# Reshaping a nanobody against a DUF2470 domain

The starting nanobody covered a helical face of a eukaryotic DUF2470 domain-containing protein, along with the proline-containing loop leading into it and a patch of a second helix. All structures and outcomes here come from computation, and no affinity was measured.

Target: MSDQQEAVKQRIMKHMNEDHADSLSAYLQHYHGLSTGEIKQAQLTDLSDEGMYITPDTAAGHSYLVKFTPPLQNLEGIRPRVIAMAKEAQEGIKG

Starting nanobody: QVQLVESGGGLVQAGGSLRLSCAASESLSNLLQLGWFRQAPGPEREFVATIFRLGGFTYYRNSVKGRFTISRDNAKNTVYLQMNNMKPEDTAVYYCAAISRSDRKETYPFAYWGQGTQVTVSS

Computed backbone of the complex, before any changes:
Amino acid sequence: MSDQQEAVKQRIMKHMNEDHADSLSAYLQHYHGLSTGEIKQAQLTDLSDEGMYITPDTAAGHSYLVKFTPPLQNLEGIRPRVIAMAKEAQEGIKG
Amino acid sequence: QVQLVESGGGLVQAGGSLRLSCAASESLSNLLQLGWFRQAPGPEREFVATIFRLGGFTYYRNSVKGRFTISRDNAKNTVYLQMNNMKPEDTAVYYCAAISRSDRKETYPFAYWGQGTQVTVSS
């Protein structure tokens, strides 16, 4: 990954962690079945075309892979994908 | 178990158009995603397009972006692939596939597949 691509990745991760914290928790609850009432915070710790690695506050040191299905062809396509997945996750945890 | 049935395949001249349909045996609201894949002789099955359940979001293989459009009609439990400006390299068996909301799996894979429909683009 070039320095420019790494900078883009880090900017996306910063944005997700700062502005979309509720979505990170929702992804874990919906896609990995983690308990809704116990996770207060989650952090995106890595990002690739294959998905998002997210660590919940209840399991420090453990990252969960929330897969992109299909994988992204490049990171430029990430924004619509994470929004679509967030809508699904937020609806899923309301039930 | 979700059943998926494709239709609309056939022979088309290069530059032509074709629309594929995929009828689902249950409400599309029970499916997280629907998609189209294709398999030509030799290469493995490749992703073509997907549509997400909420928000109208879509995603396309780069080589078909701008030429193909995935859409759905929830009232008819049907997903479509409109293929325009077709090229010989689009020749393949096209498969409809789905991710179910009811199959709780860590990754929610495309687990349900139709029988496939042949699309042939003549030069």

Numbering runs sequentially along each chain, without an antibody scheme. Each candidate was built on and compared with the incumbent, the best design up to that point.

## 1. Positions 54 and 107

The first candidate combined L to E at position 54, in CDR2, with T to A at position 107, in CDR3. The leucine had rested against the target's K87 and E91, and the threonine against its K67. Together they produced far weaker predicted binding, with no reliable pose. A new carboxylate near the target's glutamates may have been repelled, but neither replacement was tested alone.

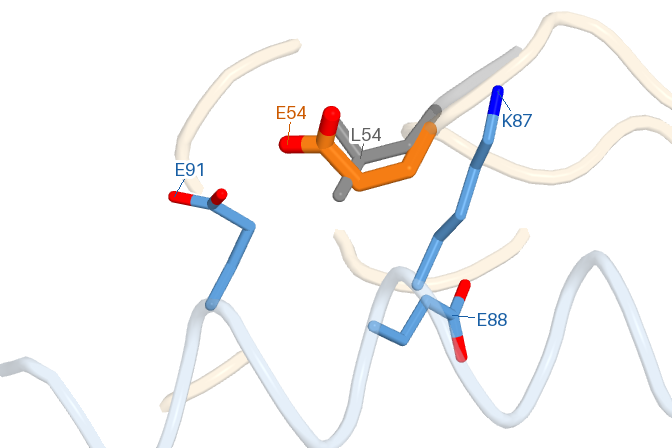
L to E at position 54 beside the target's K87, E88 and E91, with the old side chain gray, the new one orange and target residues blue. In every panel, a dashed line is a polar contact in that particular model; the text follows the consensus of the predictions, so the two can differ.

## 2. Position 55

Next came G to S at position 55, where the CDR2 glycine had only grazed the target's K87. This variant was predicted to bind better and became the incumbent.

The serine packed against the target's A84, and the backbones of binder R53 and L54 gained hydrogen bonds to its E88. That apparently outweighed a few losses, including the salt bridge from binder R53 to target E91. Serine is less flexible than glycine and may have steadied the loop against the helix.

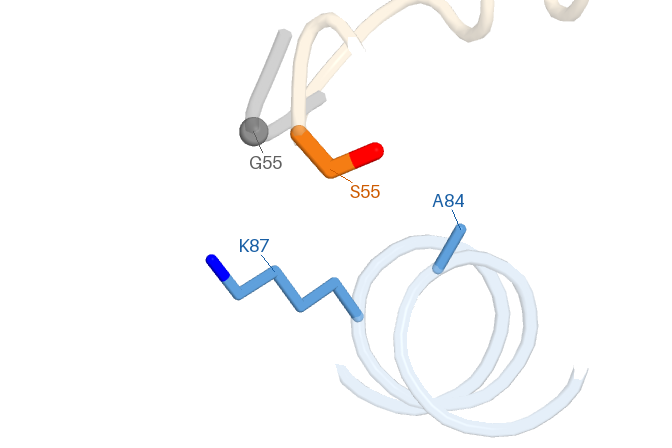
G to S at position 55, with the target's A84 and K87.

## 3. Positions 53 and 108

This candidate carried R to Y at position 53 and Y to L at position 108. The CDR2 arginine had formed a salt bridge and a backbone hydrogen bond with the target's E88, while the CDR3 tyrosine lay against its H30 and Y31. Predicted binding was greatly diminished, and no dependable pose emerged. Tyrosine cannot supply arginine's charge, though either replacement could have been responsible.

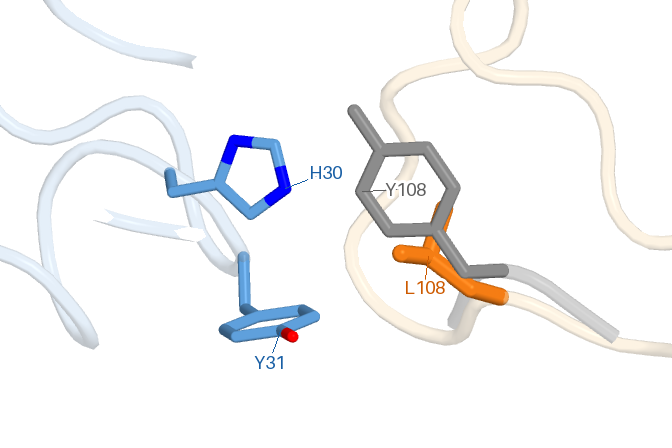
Y to L at position 108, with the target's H30 and Y31.

## 4. Position 108

Y to L at position 108 was then tried alone, removing the ring that met the target's H30 and Y31. With it in place, the nanobody was expected to bind much worse. The leucine merely brushed the target's T69. It was thus harmful by itself, although the contacts did not establish why.

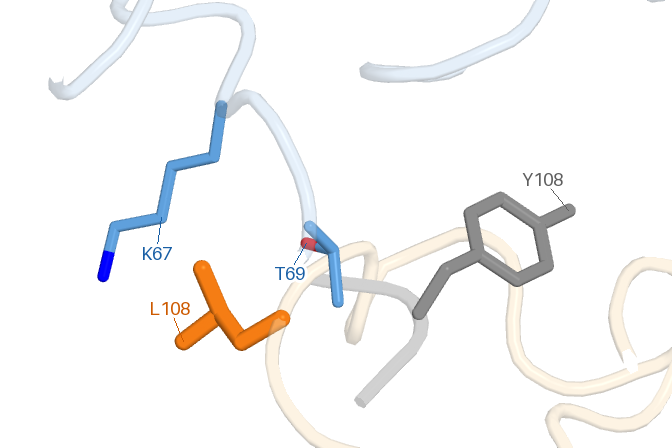
Y to L at position 108, with the old binder laid onto the new pose near the target's K67 and T69.

## 5. Positions 59 and 108

Y to Q at position 59 accompanied Y to L at position 108. Binder Y59, in CDR2, had packed against the target's P70, L72, Q73 and R81 and hydrogen-bonded to both the backbone and side chain of Q73. The modelled grip was far looser than the incumbent's, with no convincing pose. Glutamine offers hydrogen bonds without a ring's broad surface, but the leucine alone could have accounted for the drop.

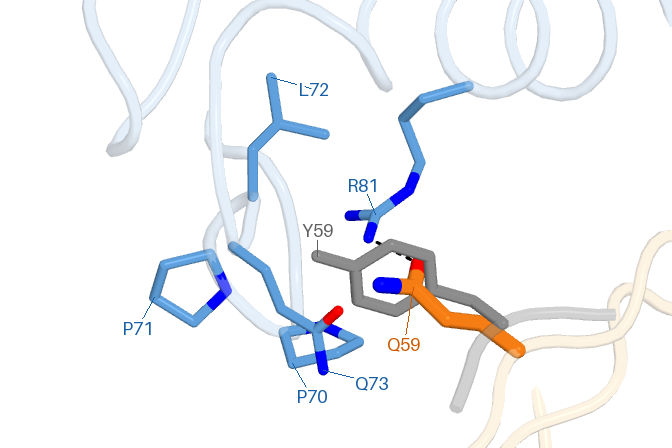
Y to Q at position 59, with the target's P70, P71, L72, Q73 and R81.

## 6. Positions 59 and 108

Here Y to W at position 59 was paired with Y to L at position 108, changing the tyrosines that met the target's Q73 loop and its H30 and Y31, respectively. The result was much weaker predicted binding and an uncertain pose. Tryptophan is bulkier and lacks the hydroxyl, but the leucine again obscured its effect.

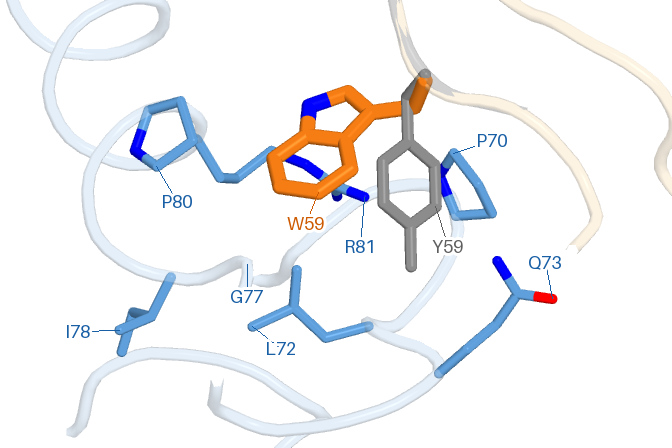
Y to W at position 59, laid onto the incumbent's pose among the target's P70, L72, Q73, G77, I78, P80 and R81.

## 7. Positions 33 and 108

This candidate joined Q to S at position 33 with Y to M at position 108. The CDR1 glutamine had hydrogen-bonded to the backbone of target T69, and the tyrosine had touched target H30 and Y31. The variant was predicted to bind far worse and could not be placed reliably. Serine may be too short to reach that backbone, though methionine's share was unknown.

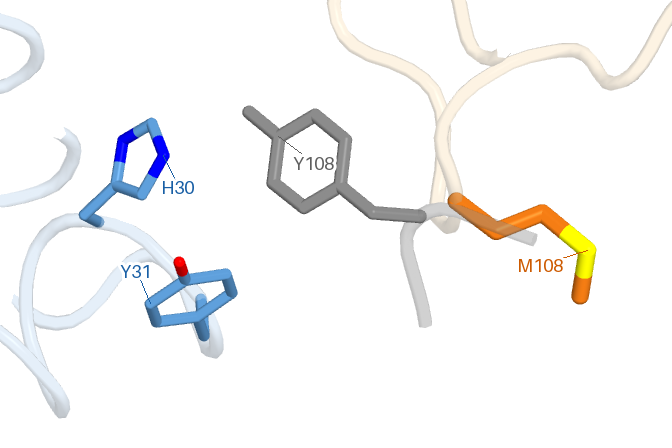
Y to M at position 108, laid onto the incumbent's pose beside the target's H30 and Y31.

## 8. Position 57

F to V at position 57 replaced a CDR2 ring lying across the target's P80, R81 and A84. Computed binding was sharply reduced.

The valine made no lasting contact and the pose shifted. Binder F52 and S55 gained contacts with target E88, but binder R53 lost its salt bridge and Y59 left target L72. A short, branched side chain probably could not span this part of the helix.

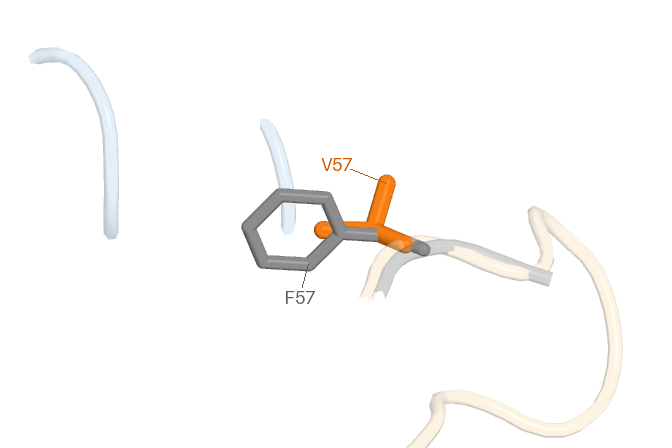
F to V at position 57, with the old binder laid onto the new pose and no target residue close enough to draw.

## 9. Position 59

Y to G at position 59 removed the side chain that met the target's P70, L72, Q73 and R81. The nanobody was then expected to bind much worse, and no trustworthy pose was found. This lone replacement implicated the tyrosine directly, although glycine might also have loosened the binder's backbone.

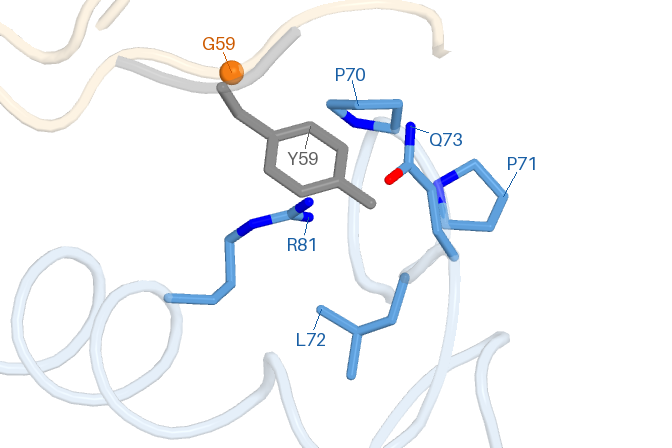
Y to G at position 59, with the target's P70, P71, L72, Q73 and R81.

## 10. Position 99

I to L at position 99 altered a CDR3 residue in only marginal contact with the target's T69. The predicted grip was far looser than before.

The leucine held no steady contact and the binder shifted, losing the salt bridge between its R53 and target E88 and the packing of its F57 on target P80. So faint an original contact hardly explained this. Perhaps isoleucine's branching supported the shape of CDR3.

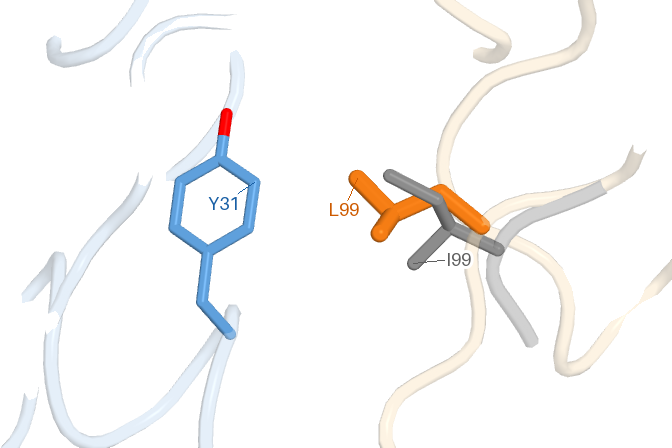
I to L at position 99, with the old binder laid onto the new pose near the target's Y31.

## 11. Position 59

Y to S at position 59 put a small hydroxyl-bearing residue where the tyrosine had bonded to target Q73. This produced far weaker predicted binding, without a credible pose. A hydroxyl so close to the backbone presumably could not replace one carried on a ring.

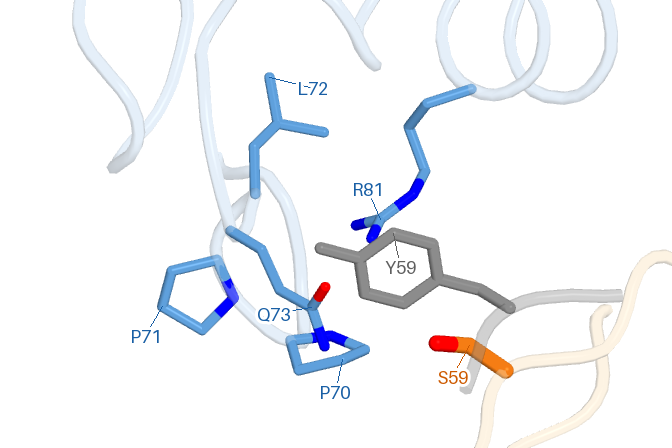
Y to S at position 59, with the target's P70, P71, L72, Q73 and R81.

## 12. Position 59

Y to T at position 59 offered a hydroxyl and a methyl group in place of the ring between the target's loop and R81. This variant was modelled as binding much worse, again with no settled pose. Alongside glycine and serine, it suggested that the site needed tyrosine's reach and packing surface.

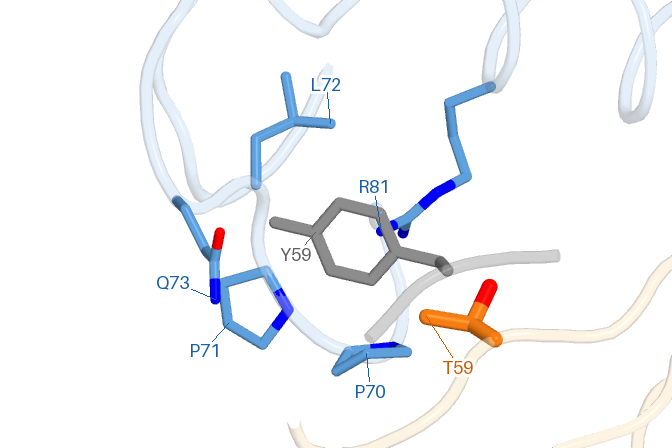
Y to T at position 59, with the target's P70, P71, L72, Q73 and R81.

## 13. Positions 55 and 57

S to I at position 55 came with F to L at position 57. Both old residues had touched the target's A84, and the phenylalanine also its P80 and R81. Predicted binding fell steeply, leaving the pose unresolved. Isoleucine may have crowded the turn, or leucine may have covered too little of the helix.

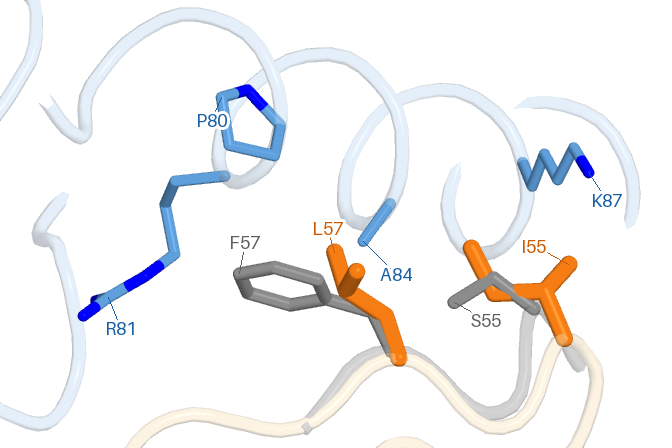
S to I at position 55 and F to L at position 57, laid onto the incumbent's pose near the target's P80, R81, A84 and K87.

## 14. Positions 52 and 57

F to Y at position 52 was combined with F to M at position 57. The first of these CDR2 rings had packed against the target's R81, A84 and M85, the second against its P80, R81 and A84. The nanobody was expected to bind far worse and had no reliable placement. Burying a hydroxyl at 52 or losing the flat ring at 57 could each have been costly.

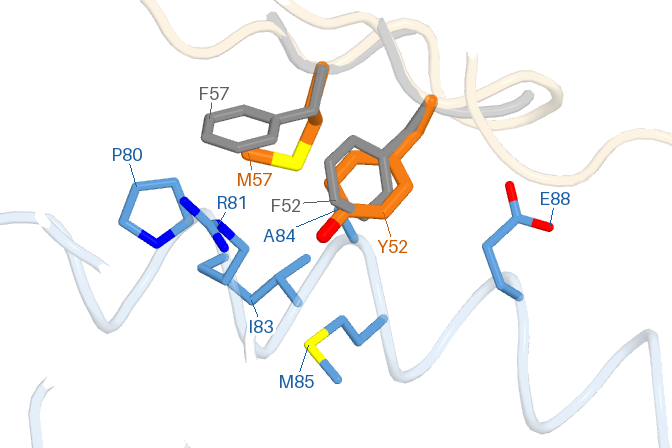
F to Y at position 52 and F to M at position 57, laid onto the incumbent's pose near the target's P80, R81, I83, A84, M85 and E88.

## 15. Positions 32 and 52

This candidate made L to N at position 32 and F to N at position 52. The CDR1 leucine had just skimmed the target's H30 and E88, whereas the phenylalanine sat against its R81, A84 and M85. The computed grip was much looser, with no dependable pose. A polar amide probably suited the alanine and methionine poorly, though the two effects could not be separated.

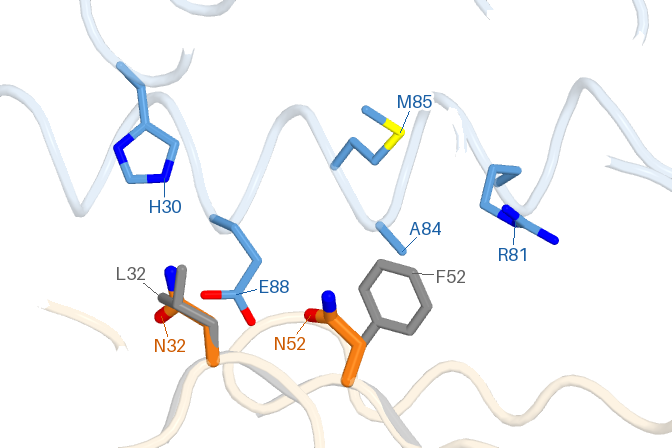
L to N at position 32 and F to N at position 52, laid onto the incumbent's pose near the target's H30, R81, A84, M85 and E88.

## 16. Positions 57 and 108

F to Y at position 57 was paired with Y to E at position 108. The phenylalanine had covered the target's P80, R81 and A84, and the tyrosine its H30 and Y31. The pair produced tighter predicted binding, and this candidate became the incumbent.

Binder Y57 kept the ring's packing and added a hydrogen bond to target R81, a plausible source of the gain, although neither replacement was isolated. Binder E108 made no persistent contact, so a ring there was dispensable in this setting. Glutamate may tolerate solvent exposure better than leucine did.

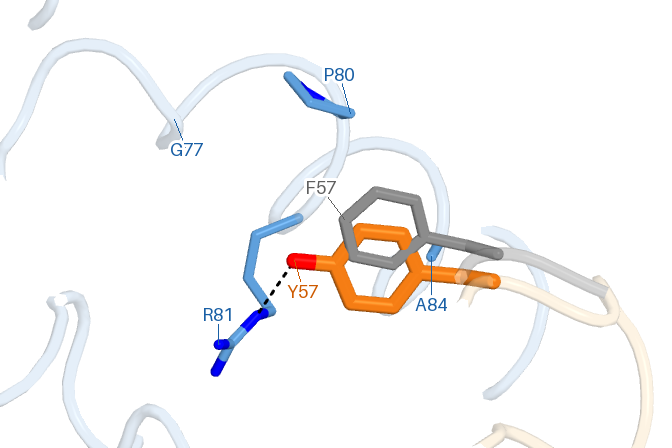
F to Y at position 57, with the target's G77, P80, R81 and A84.

## 17. Positions 52 and 57

F to L at position 52 came with Y to W at position 57. In the incumbent, the phenylalanine touched the target's A84, M85 and E88, while the tyrosine packed on its P80, R81 and A84 and hydrogen-bonded to R81. The variant was predicted to bind worse.

The pose shifted, with the leucine retaining only target E88 and the tryptophan losing target P80 and the bond to R81. New contacts elsewhere apparently did not compensate, and either replacement may have spoiled the fit.

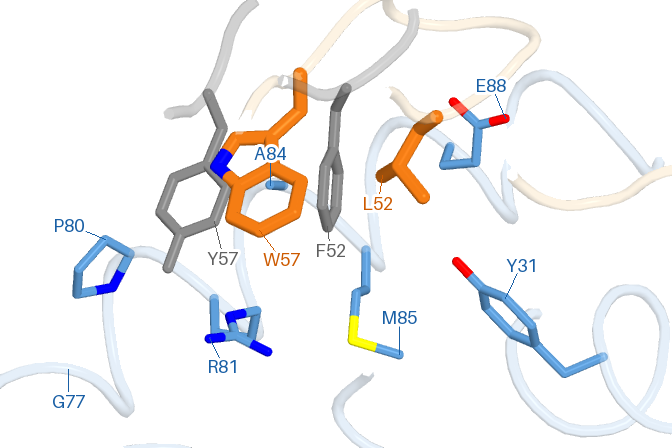
F to L at position 52 and Y to W at position 57, with the target's Y31, G77, P80, R81, A84, M85 and E88.

## What this target wants from a binder

The best design was candidate 16, carrying G to S at position 55, F to Y at position 57 and Y to E at position 108. It was predicted to bind far better than the starting nanobody, with a confidently modelled interface.

Final nanobody: QVQLVESGGGLVQAGGSLRLSCAASESLSNLLQLGWFRQAPGPEREFVATIFRLSGYTYYRNSVKGRFTISRDNAKNTVYLQMNNMKPEDTAVYYCAAISRSDRKETEPFAYWGQGTQVTVSS

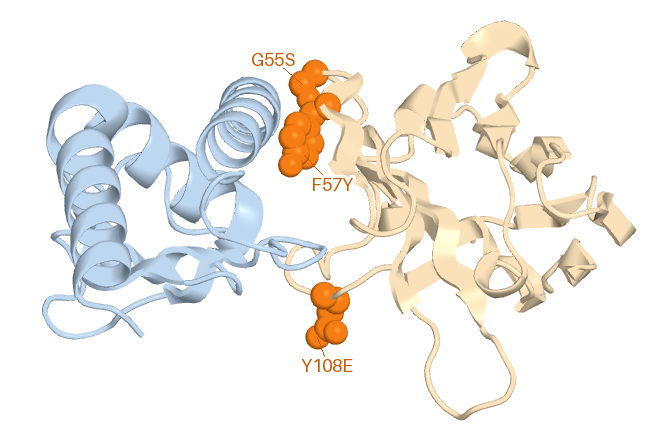
The final complex, with the target pale blue, the binder pale orange and side chains that differ from the start as orange spheres.

The predictions favored an interface carried by three CDR2 rings: F52 against the target's A84 and M85, Y57 across its P80, R81 and A84, and Y59 against its P70 to Q73 loop. Between the first two, binder R53, L54 and a small S55 presented their backbone to target E88. Binder Q33, Y60 and N62 added hydrogen bonds to the target's loop, while F47 and F110 packed against it.

The predictions argued most directly against small side chains at binder positions 57 and 59, and against leucine at 99 or 108. Glutamate at 108 was acceptable alongside Y57. Overall, they favored keeping the aromatic packing intact and adding small polar groups at its edges.